The target is the crossover junction endodeoxyribonuclease RuvC from Elizabethkingia.

Target sequence: MKILALDIATTTGYSSSSGESGTFNCSFKKGESGSIRLLRFRNKVTELLDLIKPDIVAYERSAGRNTHSIKTQSEMIGVLTLMLEDRNIHYASYSPSEVKKFFTGKGNASKEYMIKTAKKKYPEIEIIDDNHSDALAILELAQSDLL

Starting binder: ESEVDRARRLLRRYVEGGGSEAEAAELVALLARRSGRSVEEVAAMSTARLQLLMHEVRREADRRARQ

The two are predicted to dock like this:
Amino acid sequence: MKILALDIATTTGYSSSSGESGTFNCSFKKGESGSIRLLRFRNKVTELLDLIKPDIVAYERSAGRNTHSIKTQSEMIGVLTLMLEDRNIHYASYSPSEVKKFFTGKGNASKEYMIKTAKKKYPEIEIIDDNHSDALAILELAQSDLL
Amino acid sequence: ESEVDRARRLLRRYVEGGGSEAEAAELVALLARRSGRSVEEVAAMSTARLQLLMHEVRREADRRARQ
């Protein structure tokens, strides 16, 4: 059973049980509409799904601190779940506190502690940023919970 | 409202931390009945496993409606 984990944001982190790992960026250029972010997200997710062919996609639910972040993540999650339904791929979500608690032992772990923990657990992986480390954490939880 | 639609709403509330004990018990009973699993088995599932079970139940219902 192959799992793809996503930390969904403008810079999205990903990690798979088959070893694919990294980030991709959905930023749009000056003069482009905000909708371009959603198109770029869809295109990048398409590439990942075609490459990885996961049986399950796991992602972290939004816990954004402002209305803009919440709206943006919700729109991107909507695109993701629509694509997964169309492809008949199973998916499940975790809260940020569940991921943090499983990965570090502390449900309120800081971003710095999450990155530190990821670097300790995966010394062979060059951790790009907090999105990358969070995707690794989501994958580890999903592998423990679903496999 | 169908059983499947009710289960979906109950699951959303449960996942978001808003459901009552009675609503959680109803969700478990509905999913157990629709999936052919025991109540004990479903009650022991993680929230993510319940989400996967809900997808199974919904997709099976959709397939039957198209036959």

Every structure and binding outcome here comes from computation, not experiment.

Problem: On binder helix 4, His55 lies against target Tyr91 and hydrogen-bonds to its backbone. Binder Arg59 forms a salt bridge with target Glu85, touches Asn88, and hydrogen-bonds to His90 and the Ile89 backbone. What follows from swapping His55 to Tyr and Arg59 to Leu?

Solution: Predicted affinity decreases, so the starting binder remains the incumbent, the best design so far. The tyrosine engages target Asn88, Ile89 and His90 instead of Tyr91, while the leucine only grazes Asn88 and His90. Leucine cannot hydrogen-bond to target Glu85, which may explain part of the loss.

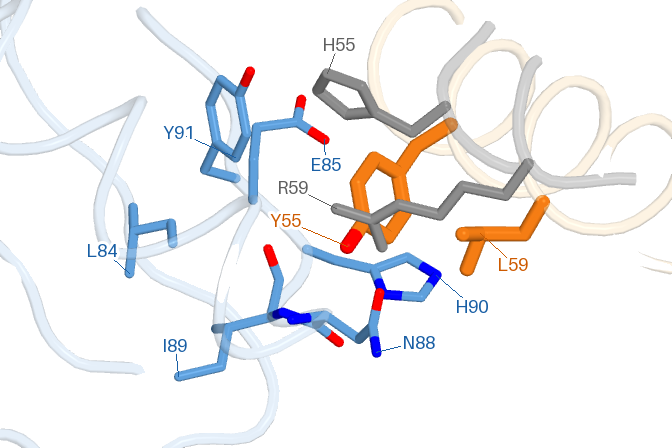
His55 to Tyr and Arg59 to Leu near target Glu85, His90 and Tyr91, with old side chains gray, new ones orange and target residues blue. Here and below, any dashes link polar atoms that lie close in one sampled model; only those that persist from model to model count as bonds in the text.

Problem: Binder Leu52, also on helix 4, nestles among target Ile56, His90, Tyr91, Ala92 and Leu146, while binder Arg59 pairs with target Glu85. How does a mutant with Leu52 to Ile and Arg59 to Trp fare?

Solution: It is far more likely to bind, by the model, and becomes the incumbent. The isoleucine keeps all of leucine's neighbors except Tyr91. The tryptophan hydrogen-bonds to target Glu85 and covers Asn88, Ile89 and His90. Binder His55 and Glu56 now touch target His90, though His55 loses its backbone hydrogen bond. Tryptophan plausibly suits this patch by combining a broad ring with a hydrogen-bond donor, but neither swap can take sole credit.

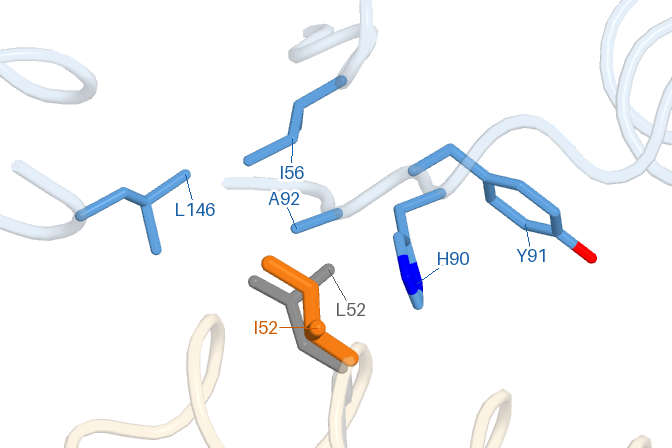
Leu52 to Ile among target Ile56, His90, Tyr91, Ala92 and Leu146.

Problem: Binder Glu56 rests on target His90, and binder Arg58 and Trp59 both engage target Glu85, the arginine through a salt bridge. What do Glu56 to Ala, Arg58 to Asn and Trp59 to Arg do?

Solution: Predicted affinity is much lower. The alanine and asparagine find no lasting partner. The restored arginine bonds to target Glu85, and binder His55 trades its contact with target His90 for the Tyr91 backbone bond. Reduced packing around His90 is a likely cost.

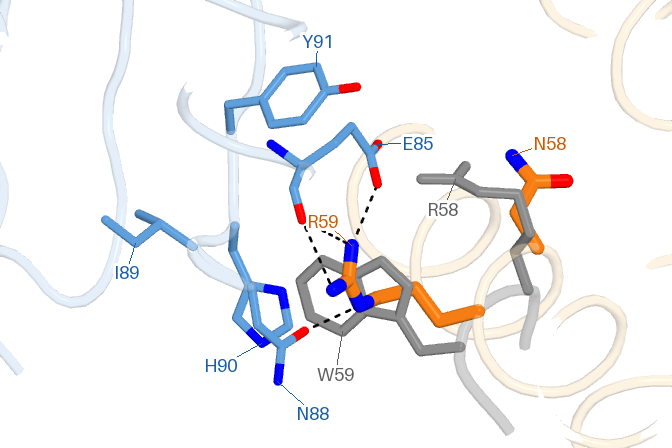
Trp59 to Arg and Arg58 to Asn near target Glu85, Asn88 and His90.

Problem: Val15, on binder helix 1, touches target Arg61, and binder Glu56 meets target His90. What happens with Val15 to Ala and Glu56 to Met?

Solution: The pair is predicted to be very harmful, leaving no reliable placement on the target. Alanine may be too short to reach Arg61, although the methionine could also be responsible.

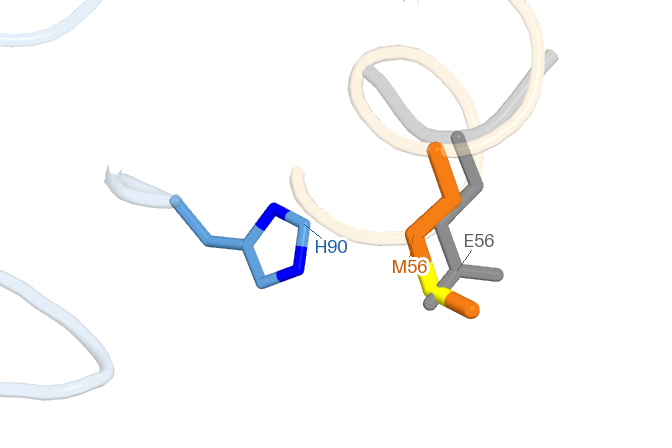
Glu56 to Met beside target His90.

Problem: Gln51, on binder helix 4, touches target Ala92 and hydrogen-bonds to both the backbone and side chain of Ser93. Binder Trp59 covers target Asn88 through His90. What comes of Gln51 to Val and Trp59 to Lys?

Solution: Predicted affinity decreases sharply, and the binder's position becomes uncertain. Valine's side chain cannot hydrogen-bond and lysine has no flat ring, so both patches probably suffer.

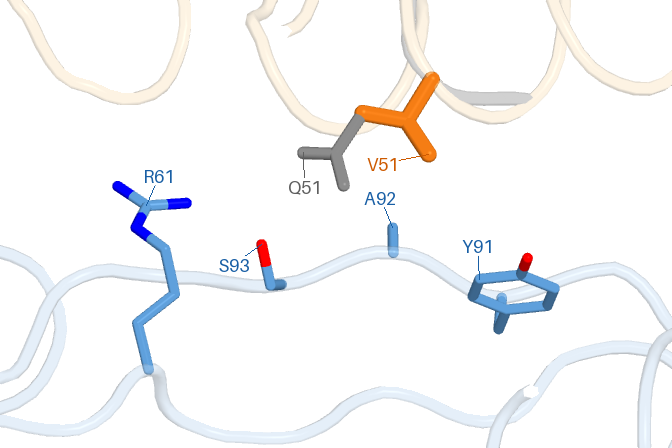
Gln51 to Val, overlaid on the incumbent's pose, near target Ala92 and Ser93.

Problem: Binder Gln51, Glu56 and Arg58 contact target Ser93, His90 and Glu85, respectively. How do Gln51 to Tyr, Glu56 to Arg and Arg58 to Thr work out?

Solution: By the model, this mutant is much less likely to bind, and no dependable complex emerges. Tyrosine may fit poorly where glutamine's amide sat, and neutral threonine cannot preserve the salt bridge.

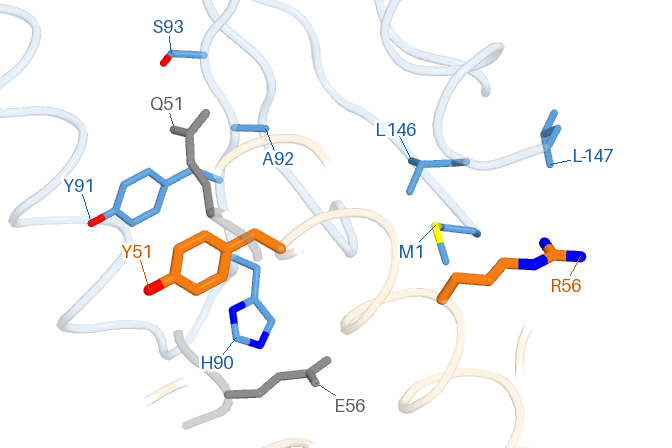
Gln51 to Tyr and Glu56 to Arg near target His90, Ala92 and Ser93.

Problem: Early in binder helix 4, Ala48 sits against target Tyr94. Binder Arg49 leans on target Leu146 and hydrogen-bonds to the backbones of Asp145 and Leu146. What is the effect of Ala48 to Trp and Arg49 to Tyr?

Solution: Predicted affinity is far lower. The binder docks differently, with the tryptophan on target Glu75 and Gly78 and the tyrosine on target Ser74. The shift suggests that the original site does not readily accommodate these two rings together.

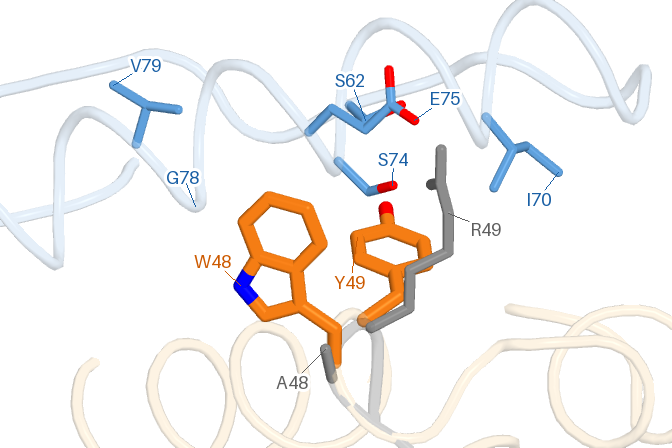
Ala48 to Trp and Arg49 to Tyr near target Ser74, Glu75 and Gly78, with the incumbent overlaid on the mutant's pose.

Problem: Binder Ile52 fits among target Ile56, His90, Ala92 and Leu146, and binder His55 lies on target His90 and Tyr91. What about Ile52 to Phe and His55 to Phe?

Solution: Together they are predicted to be strongly harmful, and the model cannot place the binder with confidence. Phenylalanine may crowd a spot that accepts leucine or isoleucine, and it lacks histidine's polar nitrogens.

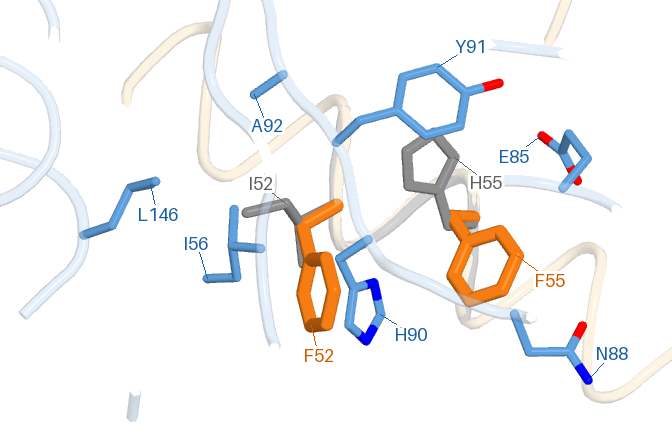
Ile52 to Phe and His55 to Phe, overlaid on the incumbent's pose, near target Ile56, His90 and Tyr91.

Problem: Val28, on binder helix 2, has no stable target contact, while Ser46, in a binder loop, hydrogen-bonds to target Asp145. What results from Val28 to Phe and Ser46 to Gly?

Solution: There is a large decrease in predicted affinity. Neither new residue holds on to the target. Losing serine's hydroxyl is a plausible cause, though the bulky phenylalanine might also disturb the binder's fold.

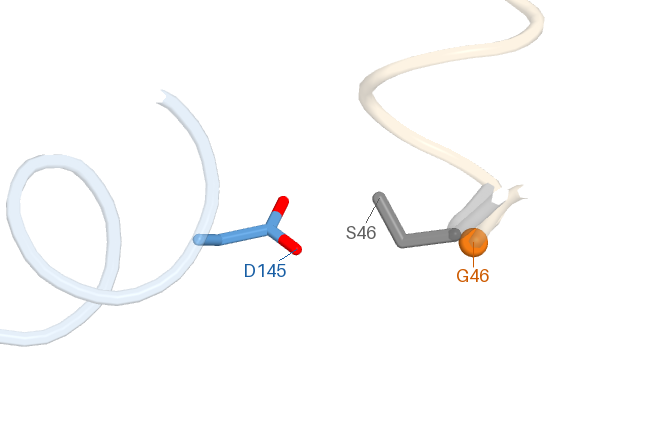
Ser46 to Gly beside target Asp145.

Problem: Binder Val15 touches target Arg61, and binder Gln51 bonds to target Ser93. How does the design respond to Val15 to Glu and Gln51 to Asn?

Solution: It is far less likely to bind, by the model, and has no trustworthy pose. Asparagine keeps the amide but is one carbon shorter, perhaps too short for Ser93. Any attraction between the new glutamate and Arg61 appears insufficient.

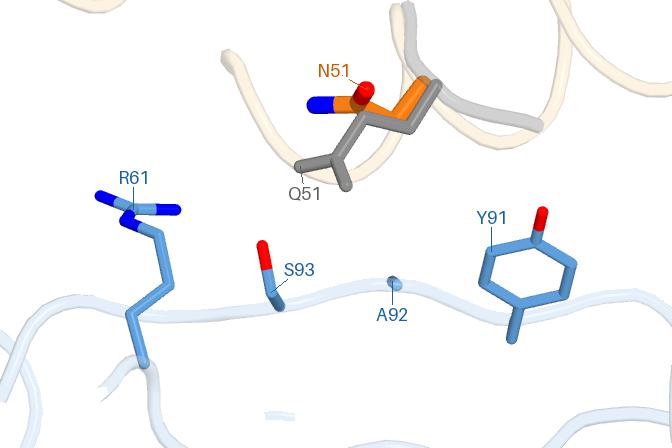
Gln51 to Asn near target Arg61, Ala92 and Ser93.

Problem: Neither Gly19, in a binder loop, nor Asp62, on binder helix 4, steadily touches the target. What do Gly19 to Ala and Asp62 to Glu bring?

Solution: Predicted affinity increases, and this mutant becomes the incumbent. Both positions still lack steady contacts. Elsewhere, binder His55 gains a hydrogen bond to target His90 as binder Glu56 loosens its contact there. Alanine restricts the backbone and glutamate favors helices more than aspartate does, so the benefit may come from a steadier fold.

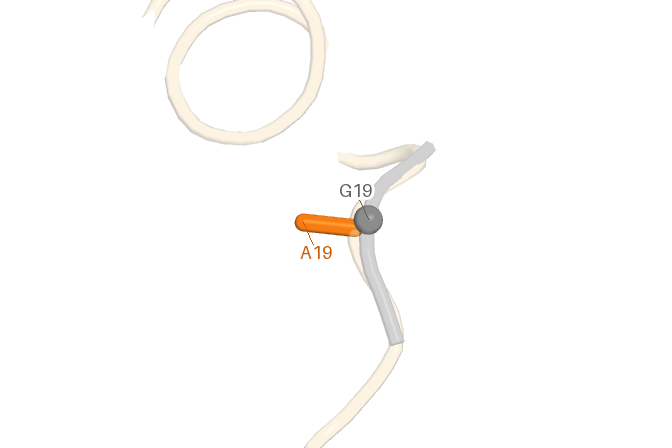
Gly19 to Ala, with no target residue near enough to draw.

Problem: Binder Gln51 bonds to target Ser93, binder Glu56 now just brushes target His90, and binder Arg58 pairs with target Glu85. Where do Gln51 to Asn, Glu56 to Ile and Arg58 to Lys lead?

Solution: The mutant has much lower predicted affinity and no clear docking position. Lysine preserves the charge and asparagine the amide, so reach and geometry may matter, although the isoleucine could share the blame.

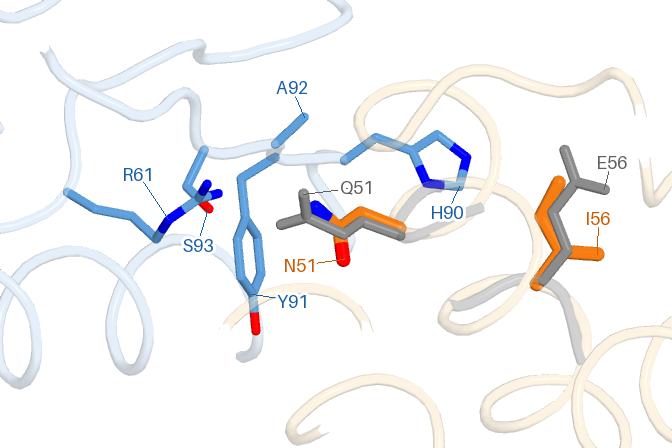
Gln51 to Asn and Glu56 to Ile, overlaid on the incumbent's pose, near target His90 and Ser93.

Problem: The binder's Gly18 in a loop, Ala29 on helix 2 and Met54 on helix 4 all lack lasting target contacts. What follows from Gly18 to Arg, Ala29 to Glu and Met54 to Glu?

Solution: The swaps are predicted to be helpful, and all three pass into the incumbent. None makes a steady target contact, but binder Trp59 now presses against target Glu85 as well as hydrogen-bonding to it. The contacts do not explain how the swaps bring this about.

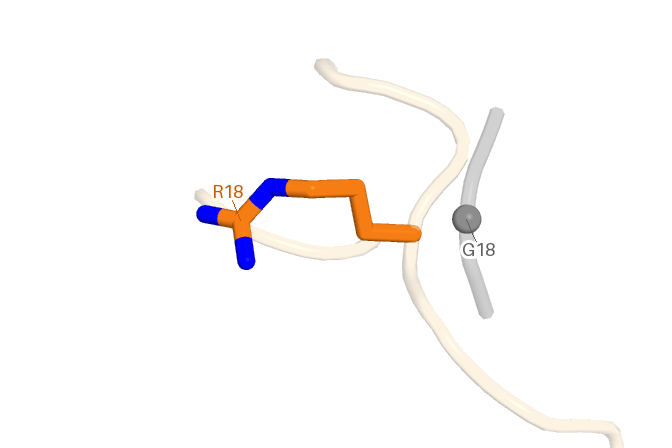
Gly18 to Arg, with no target residue close enough to show.

Problem: Binder Ala48 lies against target Tyr94, and binder Glu56 grazes target His90. How do Ala48 to Val and Glu56 to Asn fare?

Solution: Predicted affinity decreases steeply, with no convincing arrangement of the two chains. Branched valine may crowd Tyr94, and both new residues suit a helix less well than those they replace.

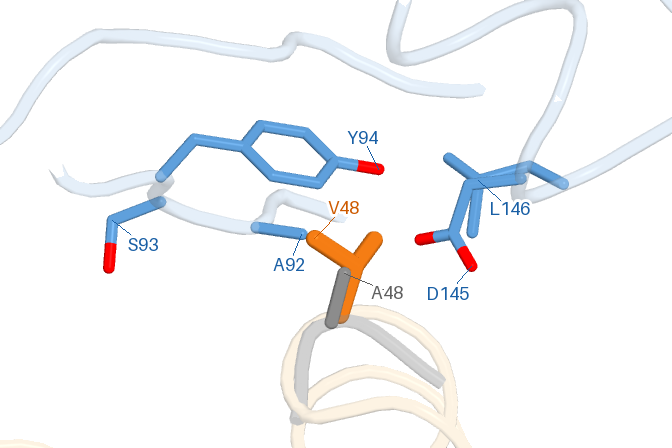
Ala48 to Val, overlaid on the incumbent's pose, near target Tyr94 and Leu146.

Problem: Binder Ser46 hydrogen-bonds to target Asp145, and binder Arg49 to the target backbone at Asp145 and Leu146. What happens with Ser46 to Glu and Arg49 to Asn?

Solution: The model makes binding much less likely and cannot settle on a pose. The glutamate probably brings negative charge near Asp145 just as the long, positive arginine is removed.

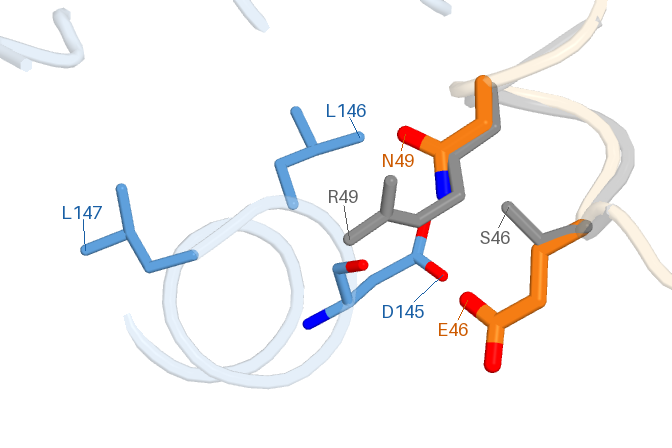
Ser46 to Glu and Arg49 to Asn, overlaid on the incumbent's pose, near target Asp145, Leu146 and Leu147.

Problem: Binder Gln51 engages target Ala92 and Ser93, while binder Trp59 spans target Glu85, Asn88, Ile89 and His90. What is the effect of Gln51 to Asp and Trp59 to Tyr?

Solution: The combination is predicted to be highly harmful, and the complex is too uncertain to read contacts from. Aspartate lacks glutamine's reach and hydrogen-bond donor, and tyrosine offers a smaller ring, so either could contribute.

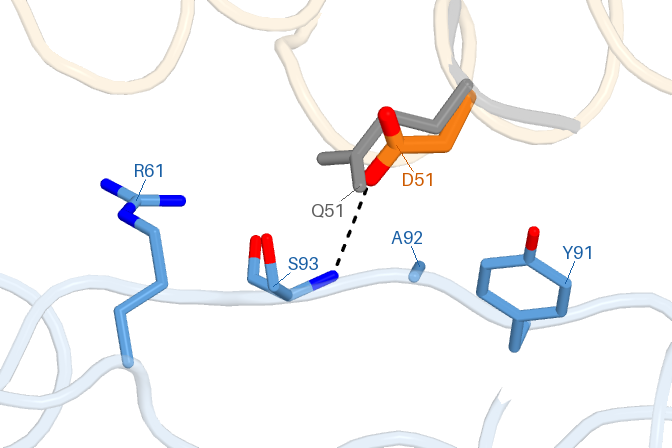
Gln51 to Asp near target Arg61, Ala92 and Ser93.

The best design overall carries Gly18 to Arg, Gly19 to Ala, Ala29 to Glu, Leu52 to Ile, Met54 to Glu, Arg59 to Trp and Asp62 to Glu. Its predicted affinity is far higher than the starting binder's, and its interface is modelled with confidence.

Final binder: ESEVDRARRLLRRYVEGRASEAEAAELVELLARRSGRSVEEVAAMSTARLQILEHEVRWEAERRARQ

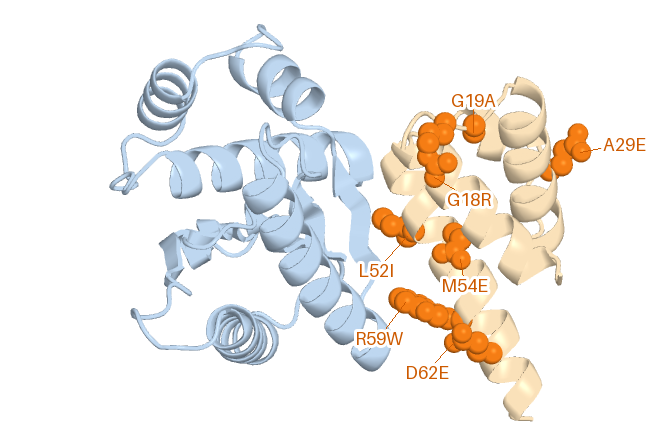
The whole final complex, with the target pale blue, the binder pale orange and side chains that differ from the start as orange spheres.

The predictions favor a binder that lays helix 4 against the target strand running from His90 to Tyr94. Along that helix, they favor small Ala48 against target Tyr94, the long amide of Gln51 at target Ser93, and aliphatic Ile52 among target Ile56, Ala92 and Leu146. Further along, they favor a polar ring, His55, at target His90 and a broad hydrogen-bonding ring, Trp59, between target Glu85 and His90. Around this core, binder Ser46 and Arg49 hydrogen-bond to target Asp145, binder Arg8 and Arg58 form salt bridges with target Glu85, and binder Val15 touches target Arg61.

The predictions disfavor mutants that replace binder Gln51, Glu56, Arg58 or Trp59, enlarge Ala48, put phenylalanine at 52 and 55, or give up Ser46 or Arg49. Swaps without direct target contacts can still raise predicted affinity. Because every mutant combines swaps, each preference for a single position remains an inference.